# Nanobody substitutions against a Nif11-type protein

The target is a Nif11-type protein from Cyanophyceae, or possibly one domain of it.

Target sequence: MTELATQIPTSTVISMLLAINEENYSEFKKLELEFAENYGLETWEDVFNFRVMPALSKANTQWLLIQKCSKGYTVKEMA

Starting nanobody, numbered sequentially: QVQLVESGGGMVQPGGSLRLSCAASGFTVSNYLMSWVRRAPGKGPEWVSYIAPHFGITLYADSVKGRFTISRDNAKNTLYLQMNSLKPEDTALYYCARIRITLMEVDYWGQGTQVTVSS

Co-folded model of the target and the binder:
Amino acid sequence: MTELATQIPTSTVISMLLAINEENYSEFKKLELEFAENYGLETWEDVFNFRVMPALSKANTQWLLIQKCSKGYTVKEMA
Amino acid sequence: QVQLVESGGGMVQPGGSLRLSCAASGFTVSNYLMSWVRRAPGKGPEWVSYIAPHFGITLYADSVKGRFTISRDNAKNTLYLQMNSLKPEDTALYYCARIRITLMEVDYWGQGTQVTVSS
Repeated sequence: MTELATQIPTSTVISMLLAINEENYSEFKKLELEFAENYGLETWEDVFNFRVMPALSKANTQWLLIQKCSKGYTVKEMA
Repeated sequence: QVQLVESGGGMVQPGGSLRLSCAASGFTVSNYLMSWVRRAPGKGPEWVSYIAPHFGITLYADSVKGRFTISRDNAKNTLYLQMNSLKPEDTALYYCARIRITLMEVDYWGQGTQVTVSS
């Protein structure tokens, strides 16, 4: 996890957790895009993996994975 | 640096079983979304299973549900795929993958281990 990711305020992480808890995928995606624009994708990946995911309940984790995996996801080859 | 090394593939008759292993280094597997992905001859990659970080909630493709089980041993930093009731259509090169959850794309692959199911 990058040093920048550890410096992200808890309030920012809490906003994402609330969207997930409400099962509001469109709000979560809005927050994700805003975060990536402000801090970059590398920082977002670290924050998601090390701060957001560990704070989720089992039910919220399952819901989120279904949203991300079931929306026409296919494995893309790395060029 | 990140490395994934698959093993445990081989040739087996229909109905047989195999257990694949993926030794990971350079990161802790329980902190990442991990997946088994397979590539059959002449086809693109097909996801087989996912295991979530931390709680380890699992997802399976319909084609393998009930026959395959993904698991991990956090002490060994190793991912497993138990494959039972194997069919000829399971013949493929099987990869262990770390998934970039933001884009749902493979971040790192291993070299793959070949599974061949034939009579």

All structures and outcomes here come from computation, and none has been measured experimentally.

## Step 1: P53V and I99V

Problem: What do P53V in CDR2 and I99V in CDR3 do to the starting template?

Solution: Predicted binding is about the same, so the template stays. Binder Pro53 rests against target Met53, whereas neither new valine holds a steady contact. Binder His54 loses a hydrogen bond while Arg100 gains a salt bridge to target Glu45, perhaps an even trade.

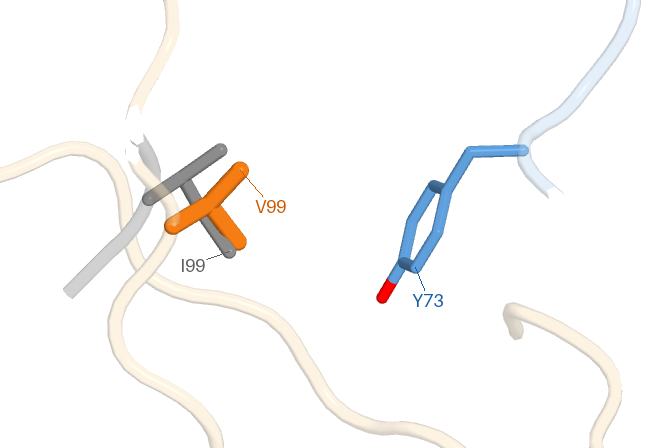
I99V near target Tyr73, with the old side chain gray, the new one orange and target residues blue. Throughout, dashed lines are the polar contacts of just the one model drawn; the text goes by what most predictions agree on, which may be fewer bonds.

## Step 2: V106A

Problem: Does trimming a CDR3 side chain with V106A matter?

Solution: The prediction barely moves, and valine stays. Binder Val106 leans on target Val75, while alanine only grazes that loop. A new contact between binder Leu103 and target Leu41 may compensate.

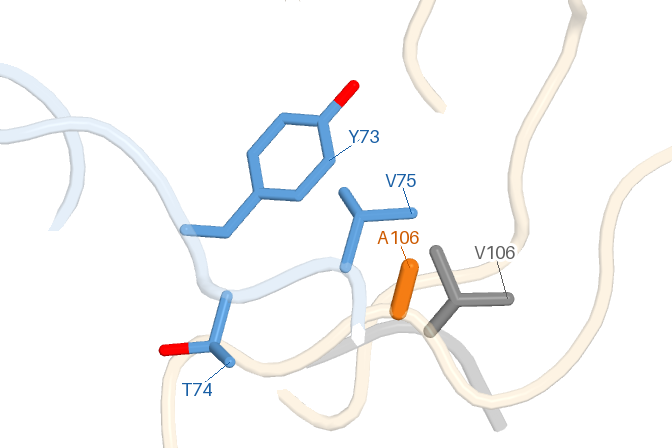
V106A beside target Tyr73, Thr74 and Val75.

## Step 3: H54F and E105W

Problem: How do the aromatic substitutions H54F in CDR2 and E105W in CDR3 fare?

Solution: The pair is computed to be unfavorable and is dropped. Binder His54 hydrogen-bonds to the backbone of target Asn49, and binder Glu105 forms a salt bridge with target Lys76. The replacements cannot reproduce those bonds, a plausible cause, though the variant cannot be placed reliably.

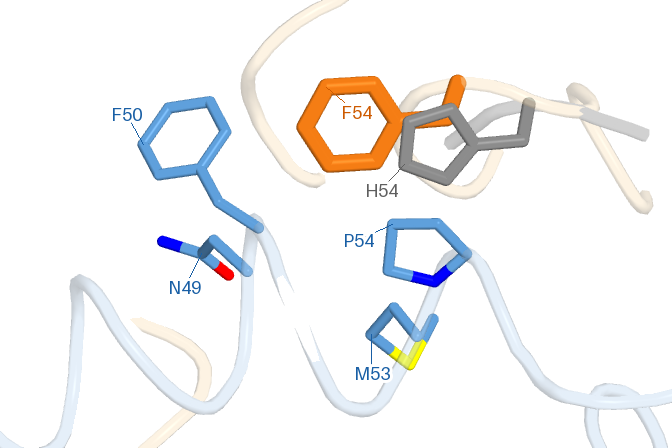
H54F near target Asn49, Phe50, Met53 and Pro54.

## Step 4: A52V and F55N

Problem: What follows from A52V and F55N, both in CDR2?

Solution: The variant comes out level in the prediction and is not kept. Binder Val52 reaches target Met53, and Asn55 trades phenylalanine's contacts with target Ser57 and Lys58 for hydrogen bonds to the target backbone at Met53 and Pro54. Binder His54 loses its own hydrogen bond, possibly cancelling the gain.

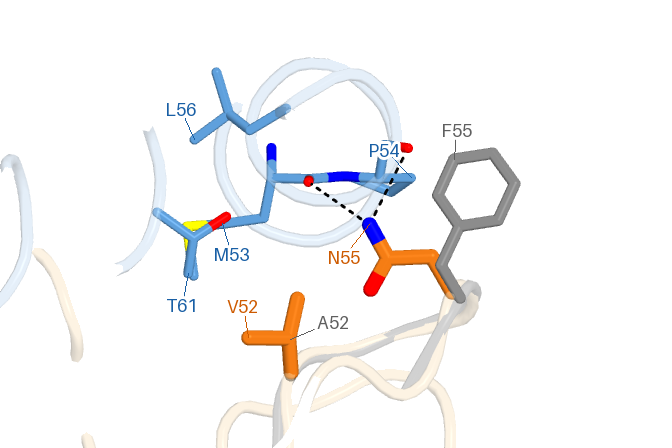
F55N and A52V near target Met53, Pro54, Leu56 and Thr61, with the old binder laid onto the new pose.

## Step 5: N31E and M104W

Problem: What about adding charge with N31E in CDR1 and bulk with M104W in CDR3?

Solution: Predicted affinity holds steady, as does the template. Like asparagine, binder Glu31 touches target Phe50. Binder Trp104 keeps methionine's contacts with target Lys68, Cys69 and Tyr73 and adds Leu65, without evident benefit.

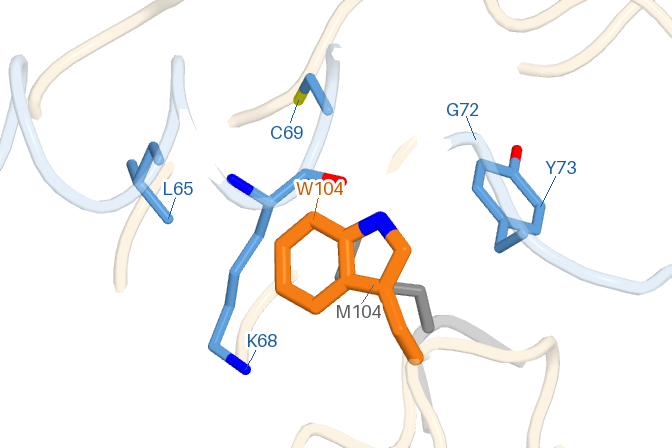
M104W among target Leu65, Lys68, Cys69 and Tyr73.

## Step 6: L33I and A52Y

Problem: How does the interface respond to L33I in CDR1 with A52Y in CDR2?

Solution: Predicted binding is weaker, and both are set aside. In the template, binder Leu33 meets target Leu65, and binder Ala52 lightly brushes target Thr61 and Leu65. Tyrosine may crowd this helix, but the variant has no dependable pose, and isoleucine could also contribute.

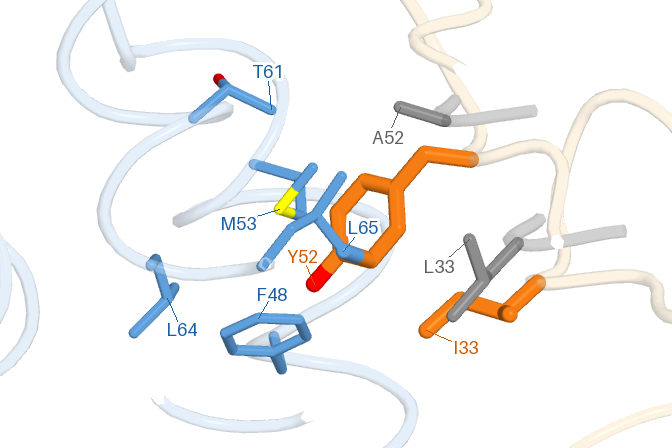
A52Y and L33I near target Phe48, Met53, Thr61 and Leu65.

## Step 7: I101N

Problem: What happens when I101N makes a CDR3 side chain polar?

Solution: It is computed to be roughly neutral, so isoleucine remains. Both residues touch target Phe48 and use their backbone to hydrogen-bond with target Glu45 and Lys68. Asparagine adds side-chain bonds to target Trp44, Glu45 and Lys68, which may only repay the cost of shedding its water.

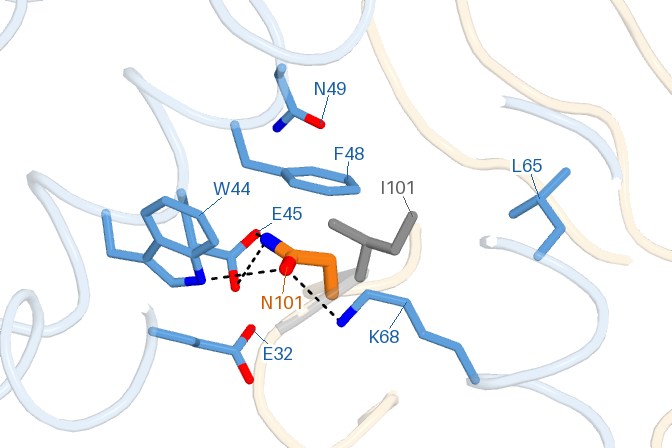
I101N among target Trp44, Glu45, Phe48 and Lys68.

## Step 8: F55Y and V106H

Problem: Do F55Y in CDR2 and V106H in CDR3 shift the balance?

Solution: They are expected to make little difference and are not adopted. Binder Tyr55 lies against target Ser57 and Lys58 just as phenylalanine does. Binder His106 gives up valine's contact with target Val75, again suggesting that this contact contributes little here.

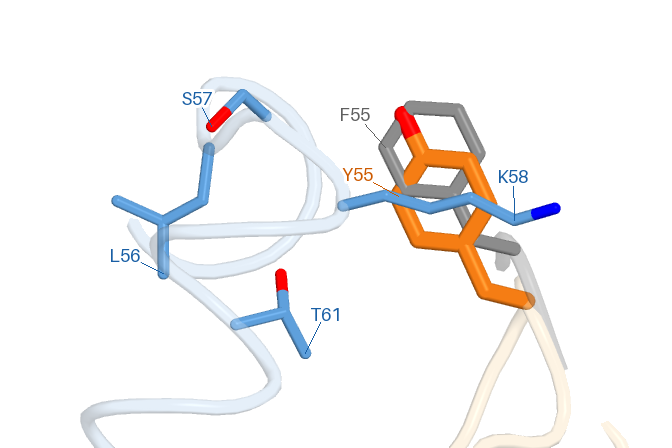
F55Y beside target Leu56, Ser57, Lys58 and Thr61.

## Step 9: F55T and T102S

Problem: What comes of shrinking side chains with F55T in CDR2 and T102S in CDR3?

Solution: Predicted affinity increases greatly, and this variant becomes the template. Binder Thr55 loses the ring's contacts and only skims target Leu56 and Thr61. Binder Ser102 keeps threonine's hydrogen bonds to target Glu45 but releases target Trp44, while binder Leu103 gains target Leu41. These contacts do not explain so large a gain, and neither substitution can be credited alone.

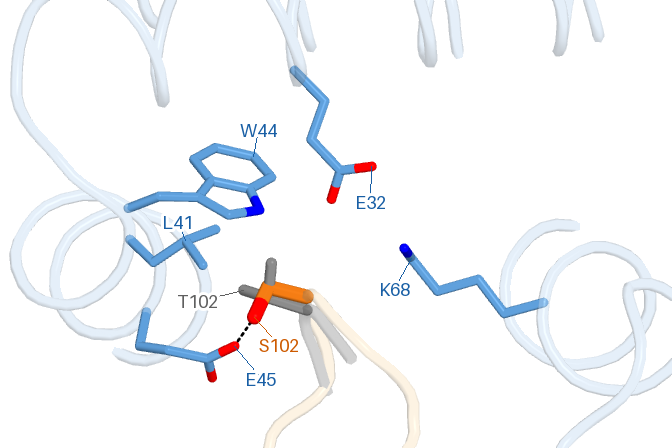
T102S near target Leu41, Trp44 and Glu45.

## Step 10: I57L and L103Y

Problem: Where do I57L in CDR2 and L103Y in CDR3 leave the design?

Solution: It comes out behind in the prediction, so the template stands. Binder Leu57 still meets target Lys58, Thr61 and Gln62, and Tyr103 still meets target Leu41. Framework Arg39 gains target Met78, but binder Leu33 loses target Leu65, which may matter more.

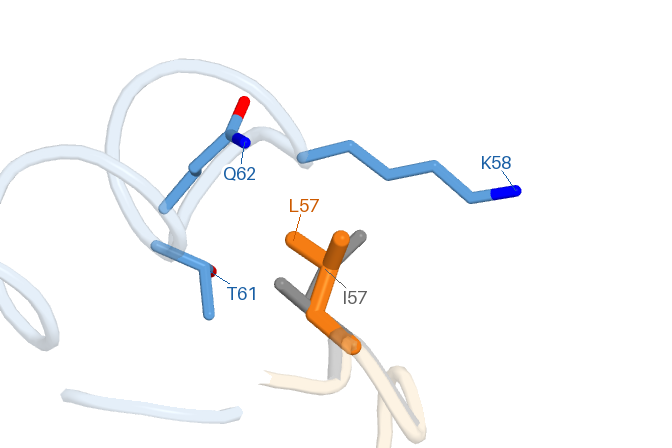
I57L against target Lys58, Thr61 and Gln62.

## Step 11: P53G

Problem: What does P53G, which swaps a rigid CDR2 residue for a flexible one, do?

Solution: It is expected to hurt this template, and proline stays. Binder Pro53 sits against target Met53, which glycine hardly reaches. In this setting, the loop may depend on proline's contact or stiffness.

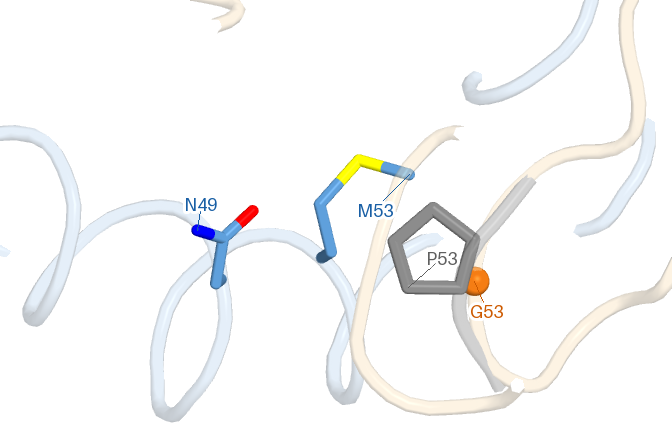
P53G near target Asn49 and Met53.

## Step 12: I99F

Problem: How does a ring introduced by I99F fare in CDR3?

Solution: Predicted affinity decreases, so isoleucine is retained. In the current template, binder Ile99 nestles against target Tyr73, whereas phenylalanine finds no lasting contact. Its shape may fit this spot poorly despite its similar hydrophobicity.

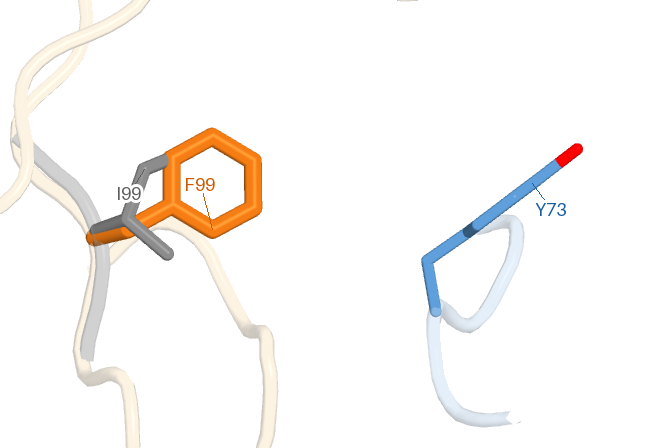
I99F beside target Tyr73.

## Step 13: L103D and V106P

Problem: What is the effect of L103D and V106P together in CDR3?

Solution: The pair is computed to be favorable and joins the template. Binder Asp103 gives up leucine's contact with target Leu41, but Pro106 settles onto target Val75 and Met78, in a loop that valine only grazes. Binder Val37 and Glu105 also gain contacts there, including a hydrogen bond from Glu105 to the backbone of target Lys76, although binder Trp109 loses target Val75. A closer fit to this loop may explain the pair's advantage.

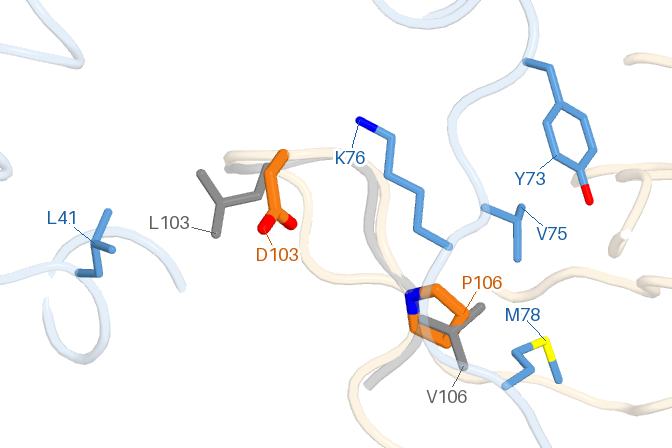
V106P and L103D with target Leu41, Val75, Lys76 and Met78.

## Step 14: T55I

Problem: What changes when T55I makes this CDR2 position more hydrophobic?

Solution: Predicted binding weakens, and threonine stays. Both side chains touch target Lys58 and Thr61, but the pose shifts, and binder Val37, Pro45 and Glu105 all lose target Val75. The cost seems to arise far from the substitution.

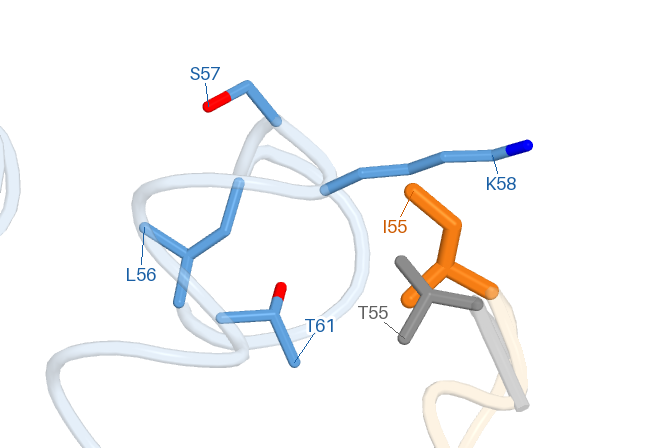
T55I near target Leu56, Ser57, Lys58 and Thr61.

## Step 15: M104Y

Problem: How does the template take M104Y in CDR3?

Solution: The variant falls far behind in the prediction and is discarded. Binder Met104 lies against target Lys68, while tyrosine yields no trustworthy pose. Size alone is an unlikely cause, since tryptophan is tolerated in step 5, so tyrosine's geometry or the changed template may be responsible.

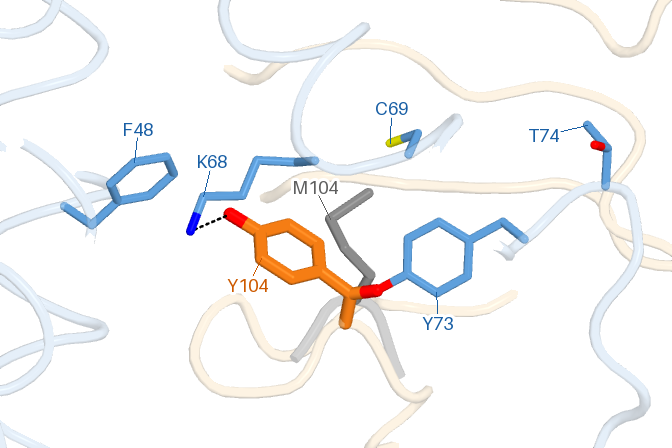
M104Y among target Phe48, Lys68, Cys69 and Tyr73.

## Step 16: H54F and P106D

Problem: What results from H54F in CDR2 with P106D in CDR3?

Solution: Predicted affinity drops sharply, and neither is kept. No reliable pose emerges, but phenylalanine cannot make histidine's bond to target Asn49, and aspartate would put charge beside hydrophobic target Val75 and Met78. H54F also appears in step 3, though never alone, so its share is uncertain.

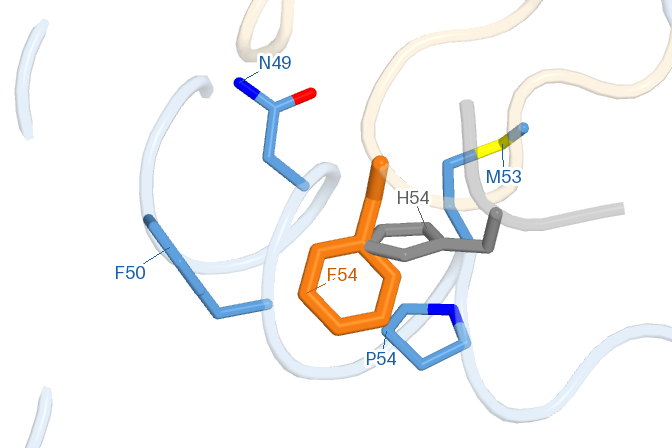
H54F beside target Asn49, Phe50, Met53 and Pro54.

## Step 17: P53G

Problem: What does P53G in CDR2 do on the current template?

Solution: Predicted binding is stronger, and glycine is carried forward. It again scarcely reaches target Met53, and binder His54 loses its contacts with target Asn49 and Met53, so the contacts do not explain the gain. Only L103D and V106P separate this from step 11, suggesting that CDR3 influences what suits CDR2.

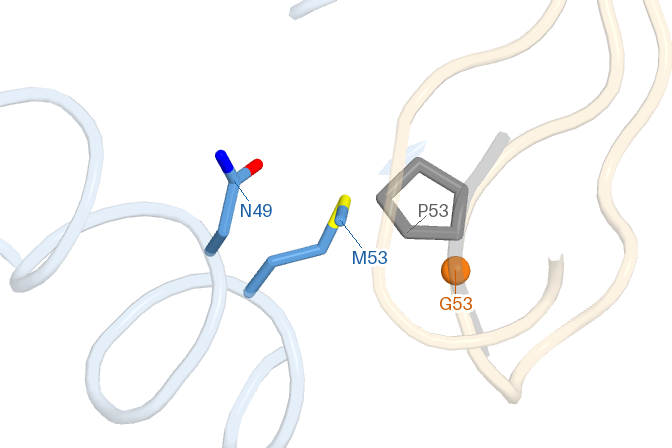
P53G beside target Asn49 and Met53.

## Step 18: Y50S and I101R

Problem: What do Y50S in CDR2 and I101R in CDR3 bring?

Solution: They are expected to hurt badly, leaving the template unchanged. Serine removes the ring that meets target Cys69. Arginine puts a long, positive side chain where isoleucine fits among target Trp44, Phe48 and Lys68. Lost packing, crowding or repulsion could contribute, but the pose is too uncertain to tell.

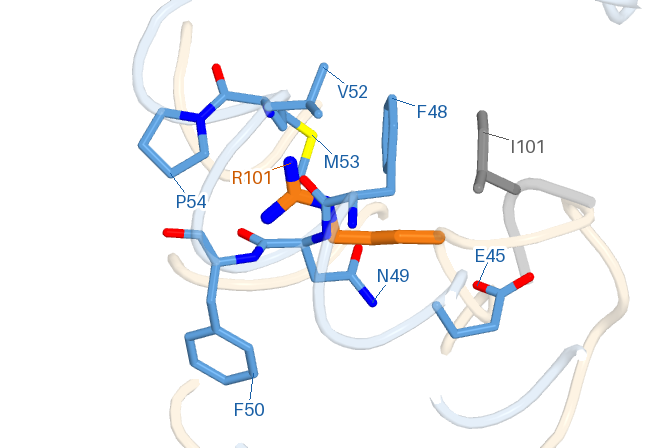
I101R near target Glu45, Phe48, Asn49 and Met53, with the variant laid onto the earlier design's pose.

## The resulting design

The best design overall comes from step 17 and carries P53G, F55T, T102S, L103D and V106P. Its predicted binding is far stronger than the start's, and its interface is modelled with confidence.

Final sequence: QVQLVESGGGMVQPGGSLRLSCAASGFTVSNYLMSWVRRAPGKGPEWVSYIAGHTGITLYADSVKGRFTISRDNAKNTLYLQMNSLKPEDTALYYCARIRISDMEPDYWGQGTQVTVSS

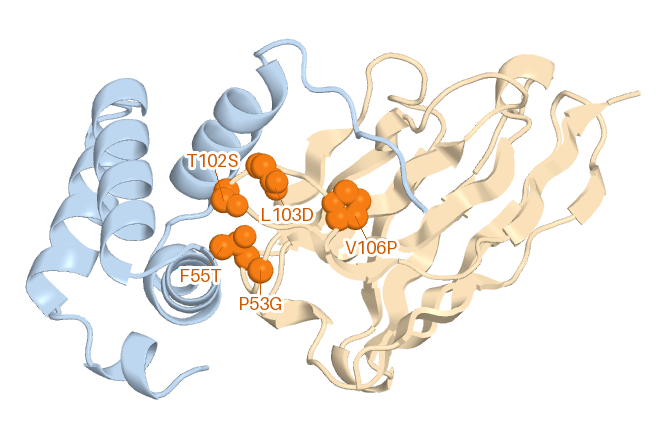
The final complex, with the target pale blue, the binder pale orange and side chains that differ from the start as orange spheres.

## What this target wants from a binder

The predictions favor a CDR3 anchored by hydrogen bonds to target Glu45 and Lys68. Binder Ile101 supplies these through its backbone while fitting against target Trp44 and Phe48, and the small hydroxyl side chain of binder Ser102 also bonds to target Glu45.

They also favor hydrophobic cover for target Val75 and Met78, provided by binder Pro106 and framework residues including Val37, Pro45, Trp47 and Trp109. At the edges, binder Glu105 bonds to target Lys76, and binder Arg39 pairs with target Glu77. Along the target helix from Lys58 to Cys69, the preferred design uses aliphatic or aromatic Leu33, Tyr50, Ile57 and Leu59, with small, polar Thr55 ahead of isoleucine.

The predictions argue against binder Phe99, Ile55 and Tyr104. From paired substitutions only, they suggest caution with Tyr52, Phe54, Arg101, Asp106 and their partners. Glycine at binder position 53 is favored only with Asp103 and Pro106 present, so a substitution is worth reassessing when the template changes.